Q: The target is a nucleotidyltransferase domain-containing protein from a Leptospiraceae bacterium.

Target sequence: MIIQEIQNIIYKKQDEIQILCQKYHIESLRIFGSAIRKDFTMNSDIDLLVEFKKEKIPGFIGFIKIQNEISKIFERHVDLNTPEDLHDFFKEKVNKEAERIYVAA

Starting nanobody, numbered sequentially: QVQLVETGGGLVQAGGSLRLSCAASGRTVSGYRMAWFRQAPGTEREFVALINPDGSTKYADSVKGRFVISRDNDKNMAYLQMNSLKSEDTAIYYCGADLLINPALARRADVYDYWGQGTQVTVSS

Predicted starting complex, target first:
């Protein structure tokens, strides 16, 4: 039920997500965590895993700007992560469960 | 996690018809793009058809006018109606699902996160 709401937002906002990803030179964007499991609640953050094109990685302020813009699209807080941000213990679990919502053409 | 199971494959004479079903479980897939791909021996998986959450569809040129993809979100199912079958349609047919929003990549097998085990379709002349 809540997971279906996230599916619906992704499809409904697909143009906005695509424009944002192109604007910030995102190579891929994946969703994971509670948003794709049954334990998602109204207070849950949406966990996204972002990979930027080579030599296009933003600085800290730019990264927070992207996180804020994506959060507006999803109408809730998005916790934006890079592969380097993930603890080694969680990397395999995240890679196994993460679902792609954007990949650069 | 989403599990996909294909059914409906079999042996059919050229010119005949088959209907494939893809049952999804573990999660509702109404917001996912659903697709059928196929793989003949010695080849890569090739795109056959897809259906978006809004019901819009796309087909490979080789199957246009013969195959119809559909979905039933209440039953968490996708279907592939295959008519006027040719020997060239012989393959293992796979159902796939993803949330990918970039339609330019929807025909690539490597962007789909979930796959069924496949169902064999054999078209005899």
């Amino acid at each position: 039920m809540i997971i279906q709401e996230i599916q619906n937002i992704i499809y409904k906002k697909q143009d906005e997500i695509q424009i944002l990803c192109q604007k910030y030179h995102i190579e891929s964007l994946r969703i994971f965590g509670s948003a794709i499991r049954k334990d998602f609640t109204m207070n849950s953050d949406i966990d996204l895993l972002v990979e930027f094109k080579k030599e296009k990685i933003p600085g800290f302020i730019g990264f927070i700007k992207i996180q804020n813009e994506i959060s507006k699209i999803f109408e809730r807080h998005v916790d934006l992560n890079t592969p380097e941000d993930l603890h080694d213990f969680f990397k395999e679990k995240v890679n196994k469960e993460a679902e792609r919502i954007y990949v650069a053409a | 996690q989403v599990q996909l199971v294909e059914t409906g494959g079999g042996l059919v004479q050229a010119g005949g018809s088959l209907r494939l079903s893809c049952a999804a479980s573990g999660r509702t897939v109404s917001g996912y793009r659903m697709a059928w791909f196929r793989q003949a021996p010695g080849t890569e998986r090739e795109f056959v058809a897809l259906i978006n959450p809004d019901g819009s569809t796309k087909y490979a040129d080789s199957v246009k006018g013969r195959f119809v993809i559909s979905r039933d979100n209440d039953k968490n199912m996708a279907y592939l109606q295959m008519n006027s079958l040719k020997s060239e349609d012989t393959a293992i047919y796979y159902c796939g699902a993803d949330l990918l929003i970039n339609p330019a990549l929807a025909r690539r097998a490597d962007v789909y996160d979930y796959w069924g085990q496949g169902t064999q379709v054999t078209v005899s002349s």

A: All structures and binding effects here are computed, not measured.

Q: With CDR3 swaps Asp110 to Tyr and Asp113 to Pro, does the binder hold the target more tightly?

A: No, predicted binding is far weaker, with no reliable pose. Originally, Asp110's backbone hydrogen-bonds to target Arg100, while Asp113 makes a salt bridge and a hydrogen bond with that arginine. Proline cannot supply the charge, but either swap could be responsible.

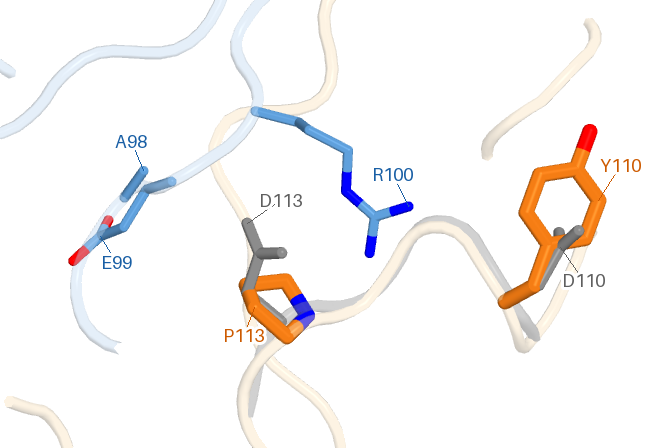
Asp110 to Tyr and Asp113 to Pro are overlaid on the earlier pose near target Glu99 and Arg100, with old side chains gray, new ones orange and target residues blue. Here and below, any dashes link polar atoms that lie close in one sampled model; a bond that most other predictions lack is treated as absent in the text.

Q: Do Pro53 to His and Asp54 to His, in CDR2, affect binding at all?

A: Yes, they sharply weaken predicted binding. Both original residues rest against target Tyr11, and Asp54 hydrogen-bonds to it. The mutant's placement is uncertain, but two histidines may crowd this spot.

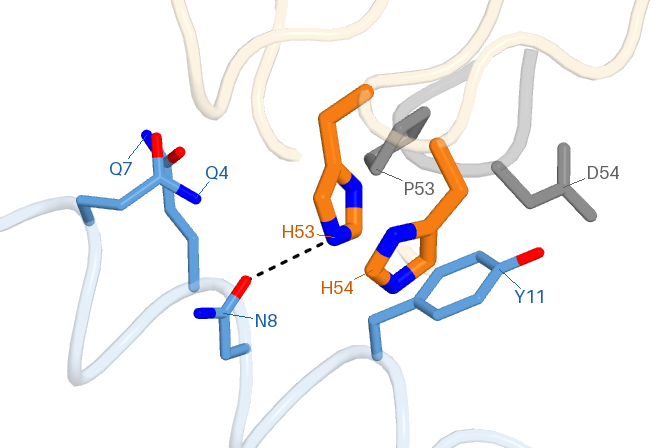
Pro53 to His and Asp54 to His are shown with target Gln4, Gln7, Asn8 and Tyr11.

Q: Is the binder improved by Asp54 to Gly?

A: It appears not; predicted binding worsens, and no dependable pose emerges. Glycine has no side chain to replace the aspartate's packing and hydrogen bond with target Tyr11, suggesting that these contacts matter.

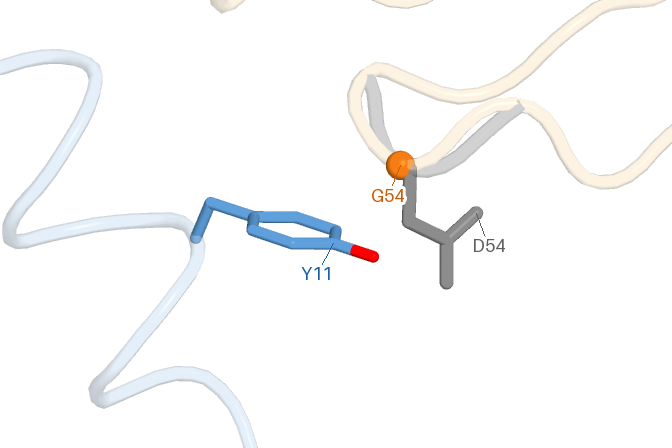
Asp54 to Gly is shown with target Tyr11.

Q: Does Tyr32 to Phe, in CDR1, give tighter binding?

A: No, it is predicted to be weaker, with an uncertain pose. Tyr32 lies against target Gln7 and Glu99 and hydrogen-bonds to the glutamate. Phenylalanine keeps the ring but lacks the hydroxyl, so that bond is probably important.

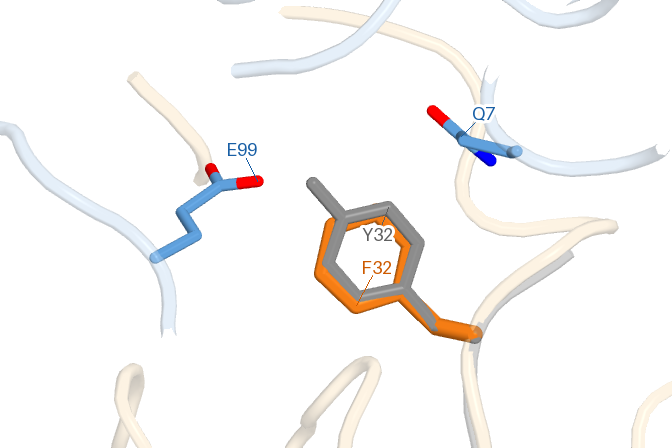
Tyr32 to Phe is shown with target Gln7 and Glu99.

Q: Does Ala104 to Arg, in CDR3, do anything?

A: Yes, it weakens predicted binding. Ala104 has no lasting target contact and the mutant cannot be placed reliably, so contacts don't explain this.

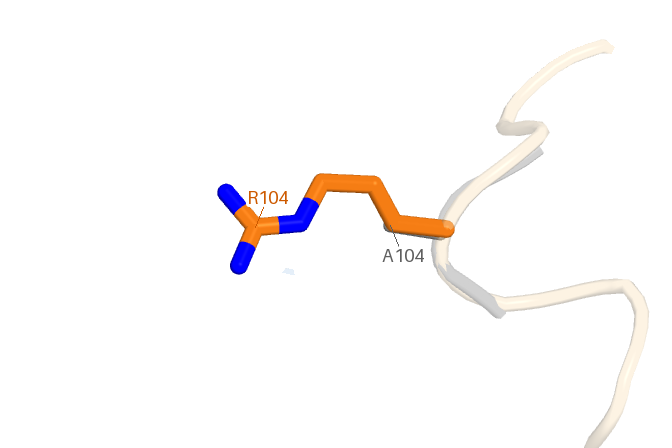
Ala104 to Arg is shown with no target residue close enough to draw.

Q: Do Ile101 to Leu and Asp113 to Asn improve the binder?

A: Apparently not; predicted binding drops and the pose is unresolved. Binder Ile101 nestles among target Gln14, Ile17, Gln18 and Tyr102, pairing backbones with target Ile101. Leucine branches differently, and asparagine cannot form the salt bridge to target Arg100; either might hurt.

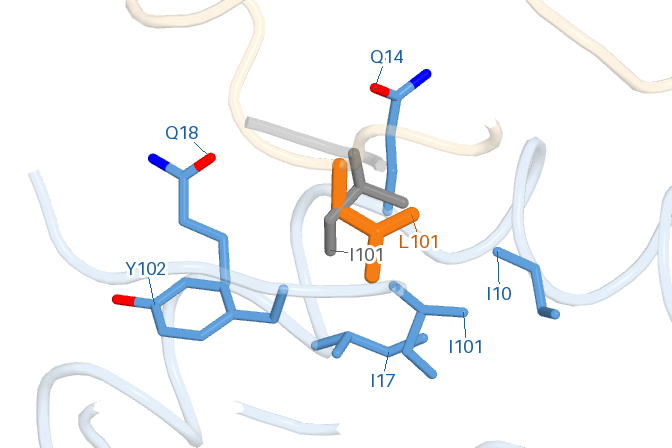
Ile101 to Leu is shown with target Gln14, Ile17, Gln18, Ile101 and Tyr102.

Q: Is binding tighter with Pro53 to Tyr and Tyr114 to Arg?

A: No, the prediction is weaker, without a trustworthy pose. The pair alters Pro53's contact with target Tyr11 and removes the CDR3 tyrosine that packs against and hydrogen-bonds to target Glu99. Arginine could in principle pair with that glutamate, but no benefit shows here.

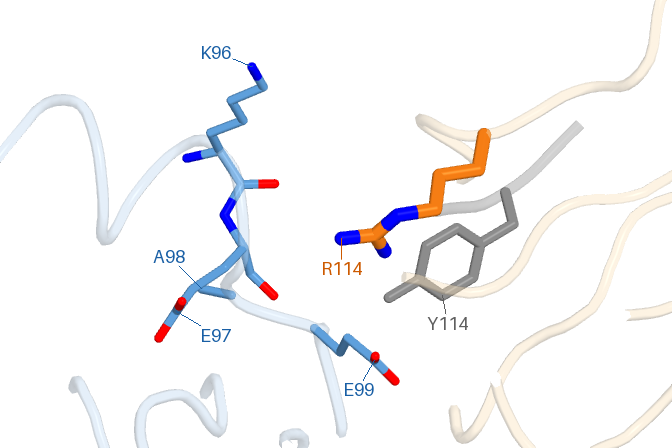
Tyr114 to Arg is overlaid on the earlier pose near target Lys96, Glu97 and Glu99.

Q: Do Pro53 to Gly and Ile101 to Leu change anything?

A: Yes, predicted binding falls steeply, and the pose is unclear. Glycine may loosen the loop against target Tyr11, while leucine may fit poorly beside target Ile17 and Tyr102. Their effects can't be separated.

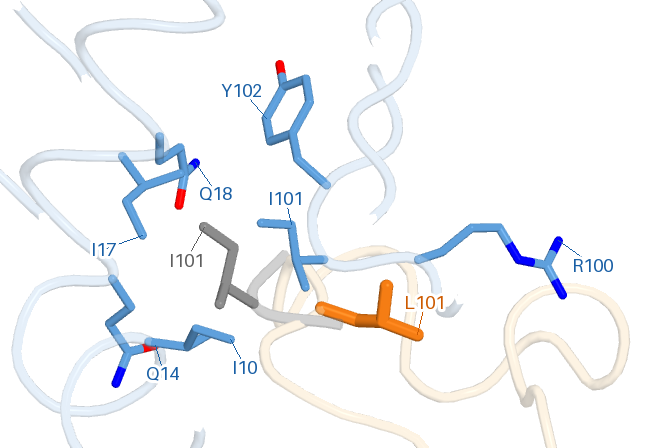
Ile101 to Leu is overlaid on the earlier pose near target Gln14, Ile17, Gln18 and Tyr102.

Q: Do Thr28 to Asn and Pro103 to Lys help?

A: It seems not; predicted binding worsens, with no settled pose. In CDR1, Thr28 touches target Gln4 and its backbone hydrogen-bonds to target Gln7. Pro103 only grazes target Gln18, though it may help shape CDR3.

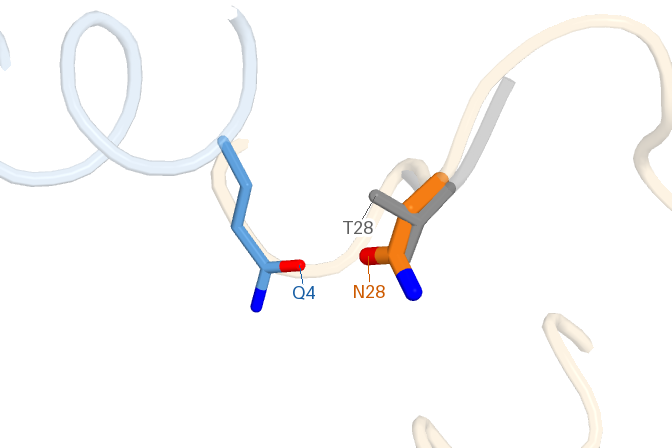
Thr28 to Asn is shown with target Gln4.

Q: Does the Ile101 to Val mutant bind more tightly?

A: Yes, far more tightly in the prediction, and it becomes the incumbent. Valine keeps the isoleucine's contacts, including the backbone pairing, and also packs against target Ile101. Binder Leu100 gains contact with target Arg100, while Thr28 loses its packing against target Gln4. Valine is one carbon smaller but still beta-branched, which may let the loop sit more snugly against the target's strand.

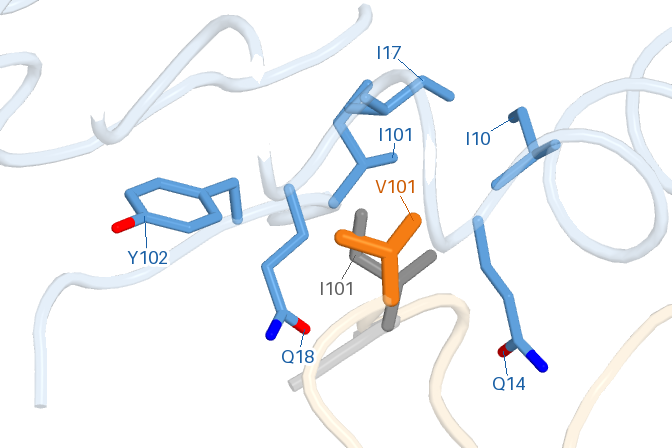
Ile101 to Val is shown with target Gln14, Ile17, Gln18, Ile101 and Tyr102.

Q: On this incumbent, do Pro53 to Ser and Tyr114 to Thr have any effect?

A: Yes, they greatly weaken predicted binding. Serine still touches target Tyr11, but threonine loses the tyrosine's hold on target Glu99. Binder Arg27 also loses its salt bridge to Glu99 and its contact with target Ile36, and binder Asn52 leaves Tyr11. New packing between Asp113 and target Arg100 apparently cannot compensate.

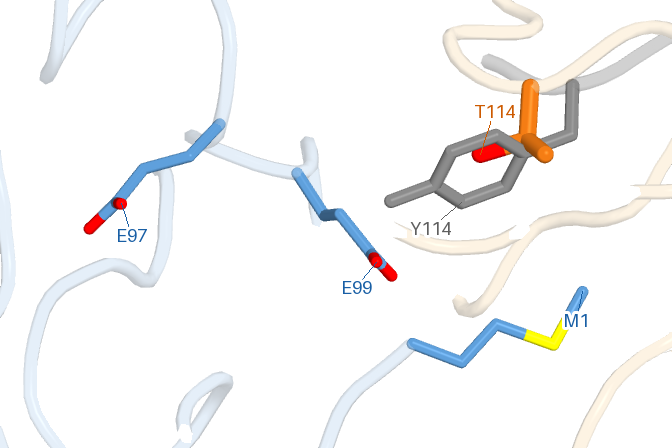
Tyr114 to Thr is shown with target Met1, Glu97 and Glu99.

Q: Is the incumbent improved by Pro53 to Leu and Ser56 to Asn?

A: It appears not; predicted binding is much worse and the pose doubtful. Pro53 lies against target Tyr11, which Ser56 merely brushes. Proline's rigidity may matter, though Pro53 is never swapped alone.

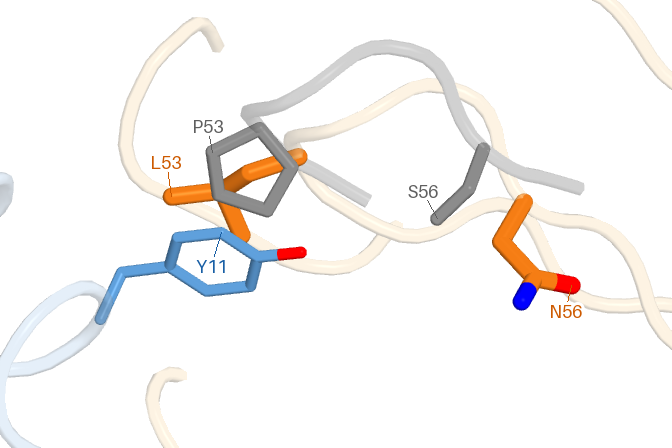
Pro53 to Leu and Ser56 to Asn are shown with target Tyr11.

Q: Do Asp98 to Thr and Asp113 to His, in CDR3, tighten binding?

A: Yes, predicted binding is tighter, making this the incumbent. Thr98 lightly touches target Arg100, where Asp98 had no stable contact. His113 gives up the salt bridge and hydrogen bond to Arg100 and leans on target Glu99. Binder Thr28 regains target Gln4, while Val111 loses a backbone hydrogen bond to Arg100. Less negative charge near Glu99 might help, but neither swap is isolated.

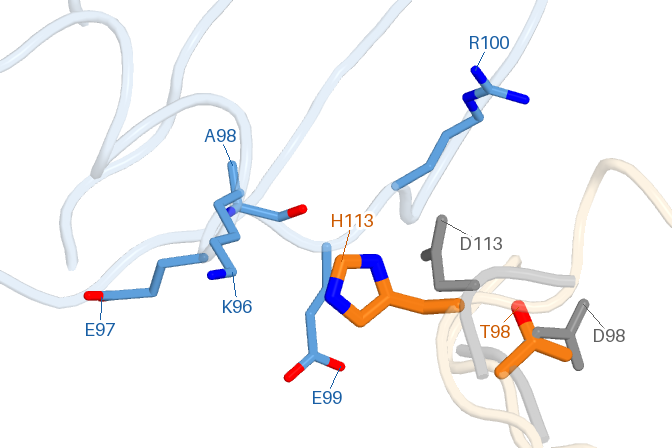
Asp98 to Thr and Asp113 to His are shown with target Glu97, Glu99 and Arg100.

Q: Does Tyr112 to Ser matter at all?

A: Yes, it weakens predicted binding. Tyr112 has no persistent target contact, and serine just skims target Arg100. Binder Arg27 and Arg33 even gain contacts with target Ile2 and Gln14, respectively. Contacts don't explain the loss; perhaps the ring supports CDR3's shape.

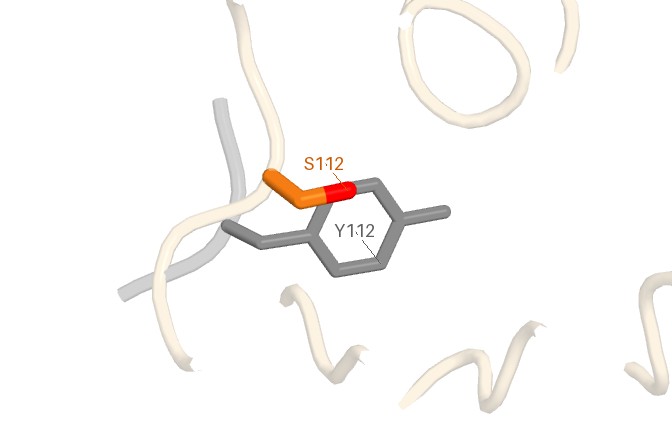
Tyr112 to Ser is shown with no target residue near enough to draw.

Q: Do Gly31 to Pro and Leu100 to Gly make a better binder?

A: Apparently not; predicted binding is far worse, with no credible pose. Gly31's backbone hydrogen-bonds to target Gln7, and proline restricts the backbone and lacks an amide hydrogen. The other swap removes the leucine side chain lying along target Arg100, Ile101 and Tyr102. Either could be costly.

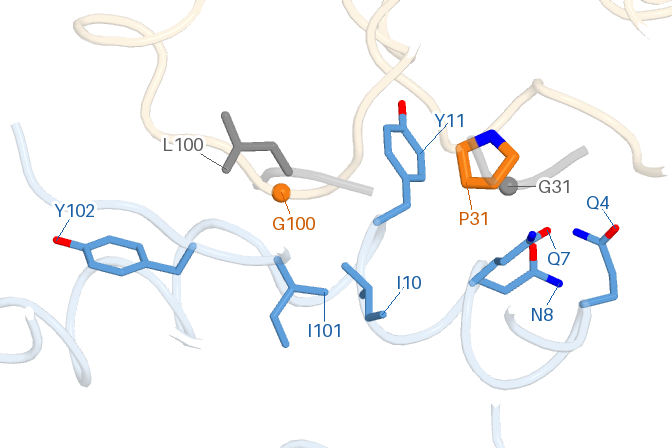
Gly31 to Pro and Leu100 to Gly are shown with target Gln7, Tyr11, Ile101 and Tyr102.

Q: Does His113 to Arg bind more tightly than the incumbent?

A: No, predicted binding is much weaker. Arginine still packs against target Glu99 and adds a hydrogen bond to target Lys96's backbone, but binder Val101 loses its backbone hydrogen bond to target Gln18. A long, positive side chain near target Lys96 and Arg100 may displace the loop.

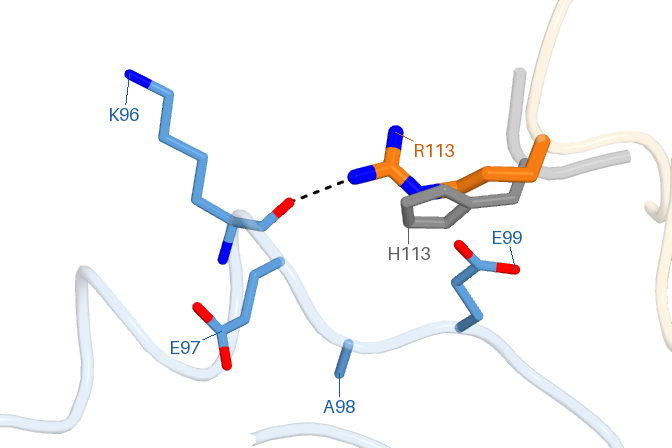
His113 to Arg is shown with target Lys96, Glu97, Ala98 and Glu99.

Q: Do Ala106 to Leu and His113 to Asp, in CDR3, do anything?

A: Yes, they strengthen predicted binding, and this becomes the incumbent. Asp113 restores the salt bridge and hydrogen bond to target Arg100, while packing against target Glu99 despite their like charges. Binder Arg33 gains packing with target Tyr11 and a hydrogen bond to target Gln14. Residue 106 makes no lasting target contact before or after, but could act indirectly, so the aspartate can't take sole credit.

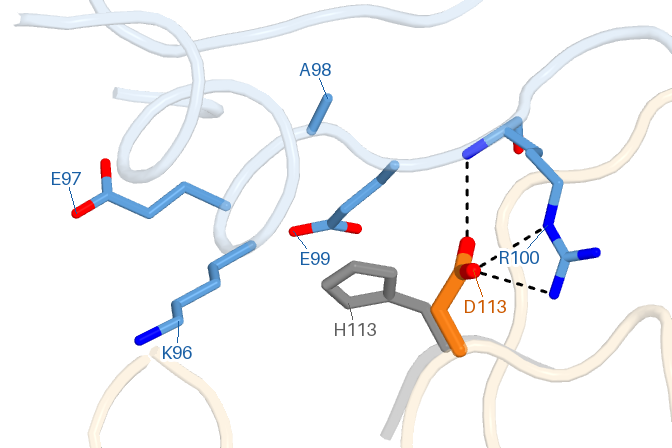
His113 to Asp is shown with target Lys96, Glu99 and Arg100.

Q: Which design is best overall?

A: That one, carrying Asp98 to Thr, Ile101 to Val and Ala106 to Leu, with Asp113 restored. It is predicted to bind far better than the start, with a confidently modelled interface.

Its sequence: QVQLVETGGGLVQAGGSLRLSCAASGRTVSGYRMAWFRQAPGTEREFVALINPDGSTKYADSVKGRFVISRDNDKNMAYLQMNSLKSEDTAIYYCGATLLVNPALLRRADVYDYWGQGTQVTVSS

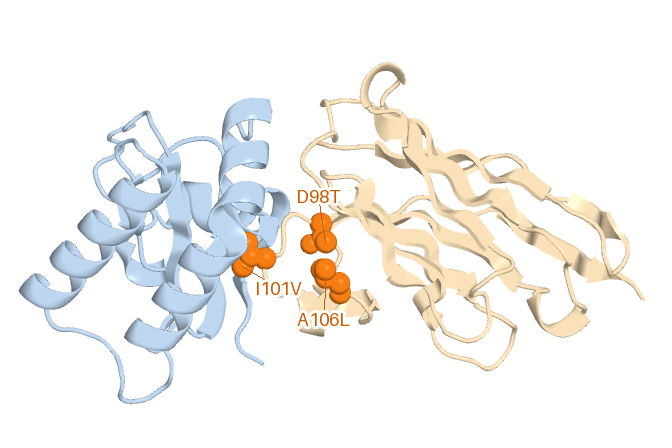
The final complex shows the target in pale blue, the binder in pale orange and the side chains differing from the start as orange spheres.

Q: What does this target want from a binder?

A: The predictions favor a CDR3 lying along the target's strand from Glu99 to Val103. Small, beta-branched valine at binder position 101, reaching target Ile17 and Tyr102, gives the clearest gain, with hydrophobic Leu100 packing alongside.

Target Glu99 favors hydrogen-bonding tyrosines at binder positions 32 and 114, plus a salt bridge from Arg27. Binder position 113 accommodates aspartate, which pairs with target Arg100, or histidine, in designs that also have Thr98. On the helical side, binder Thr28, Ser30 and Gly31 engage target Gln4 and Gln7, while Arg33, Asn52, Pro53 and Asp54 surround target Tyr11.

The predictions argue against arginine at binder positions 104 or 113, removing Tyr32's hydroxyl, and shrinking Asp54 or Tyr112. Replacing Pro53 or putting leucine at 101 also looks unfavorable, though that evidence comes only from paired swaps.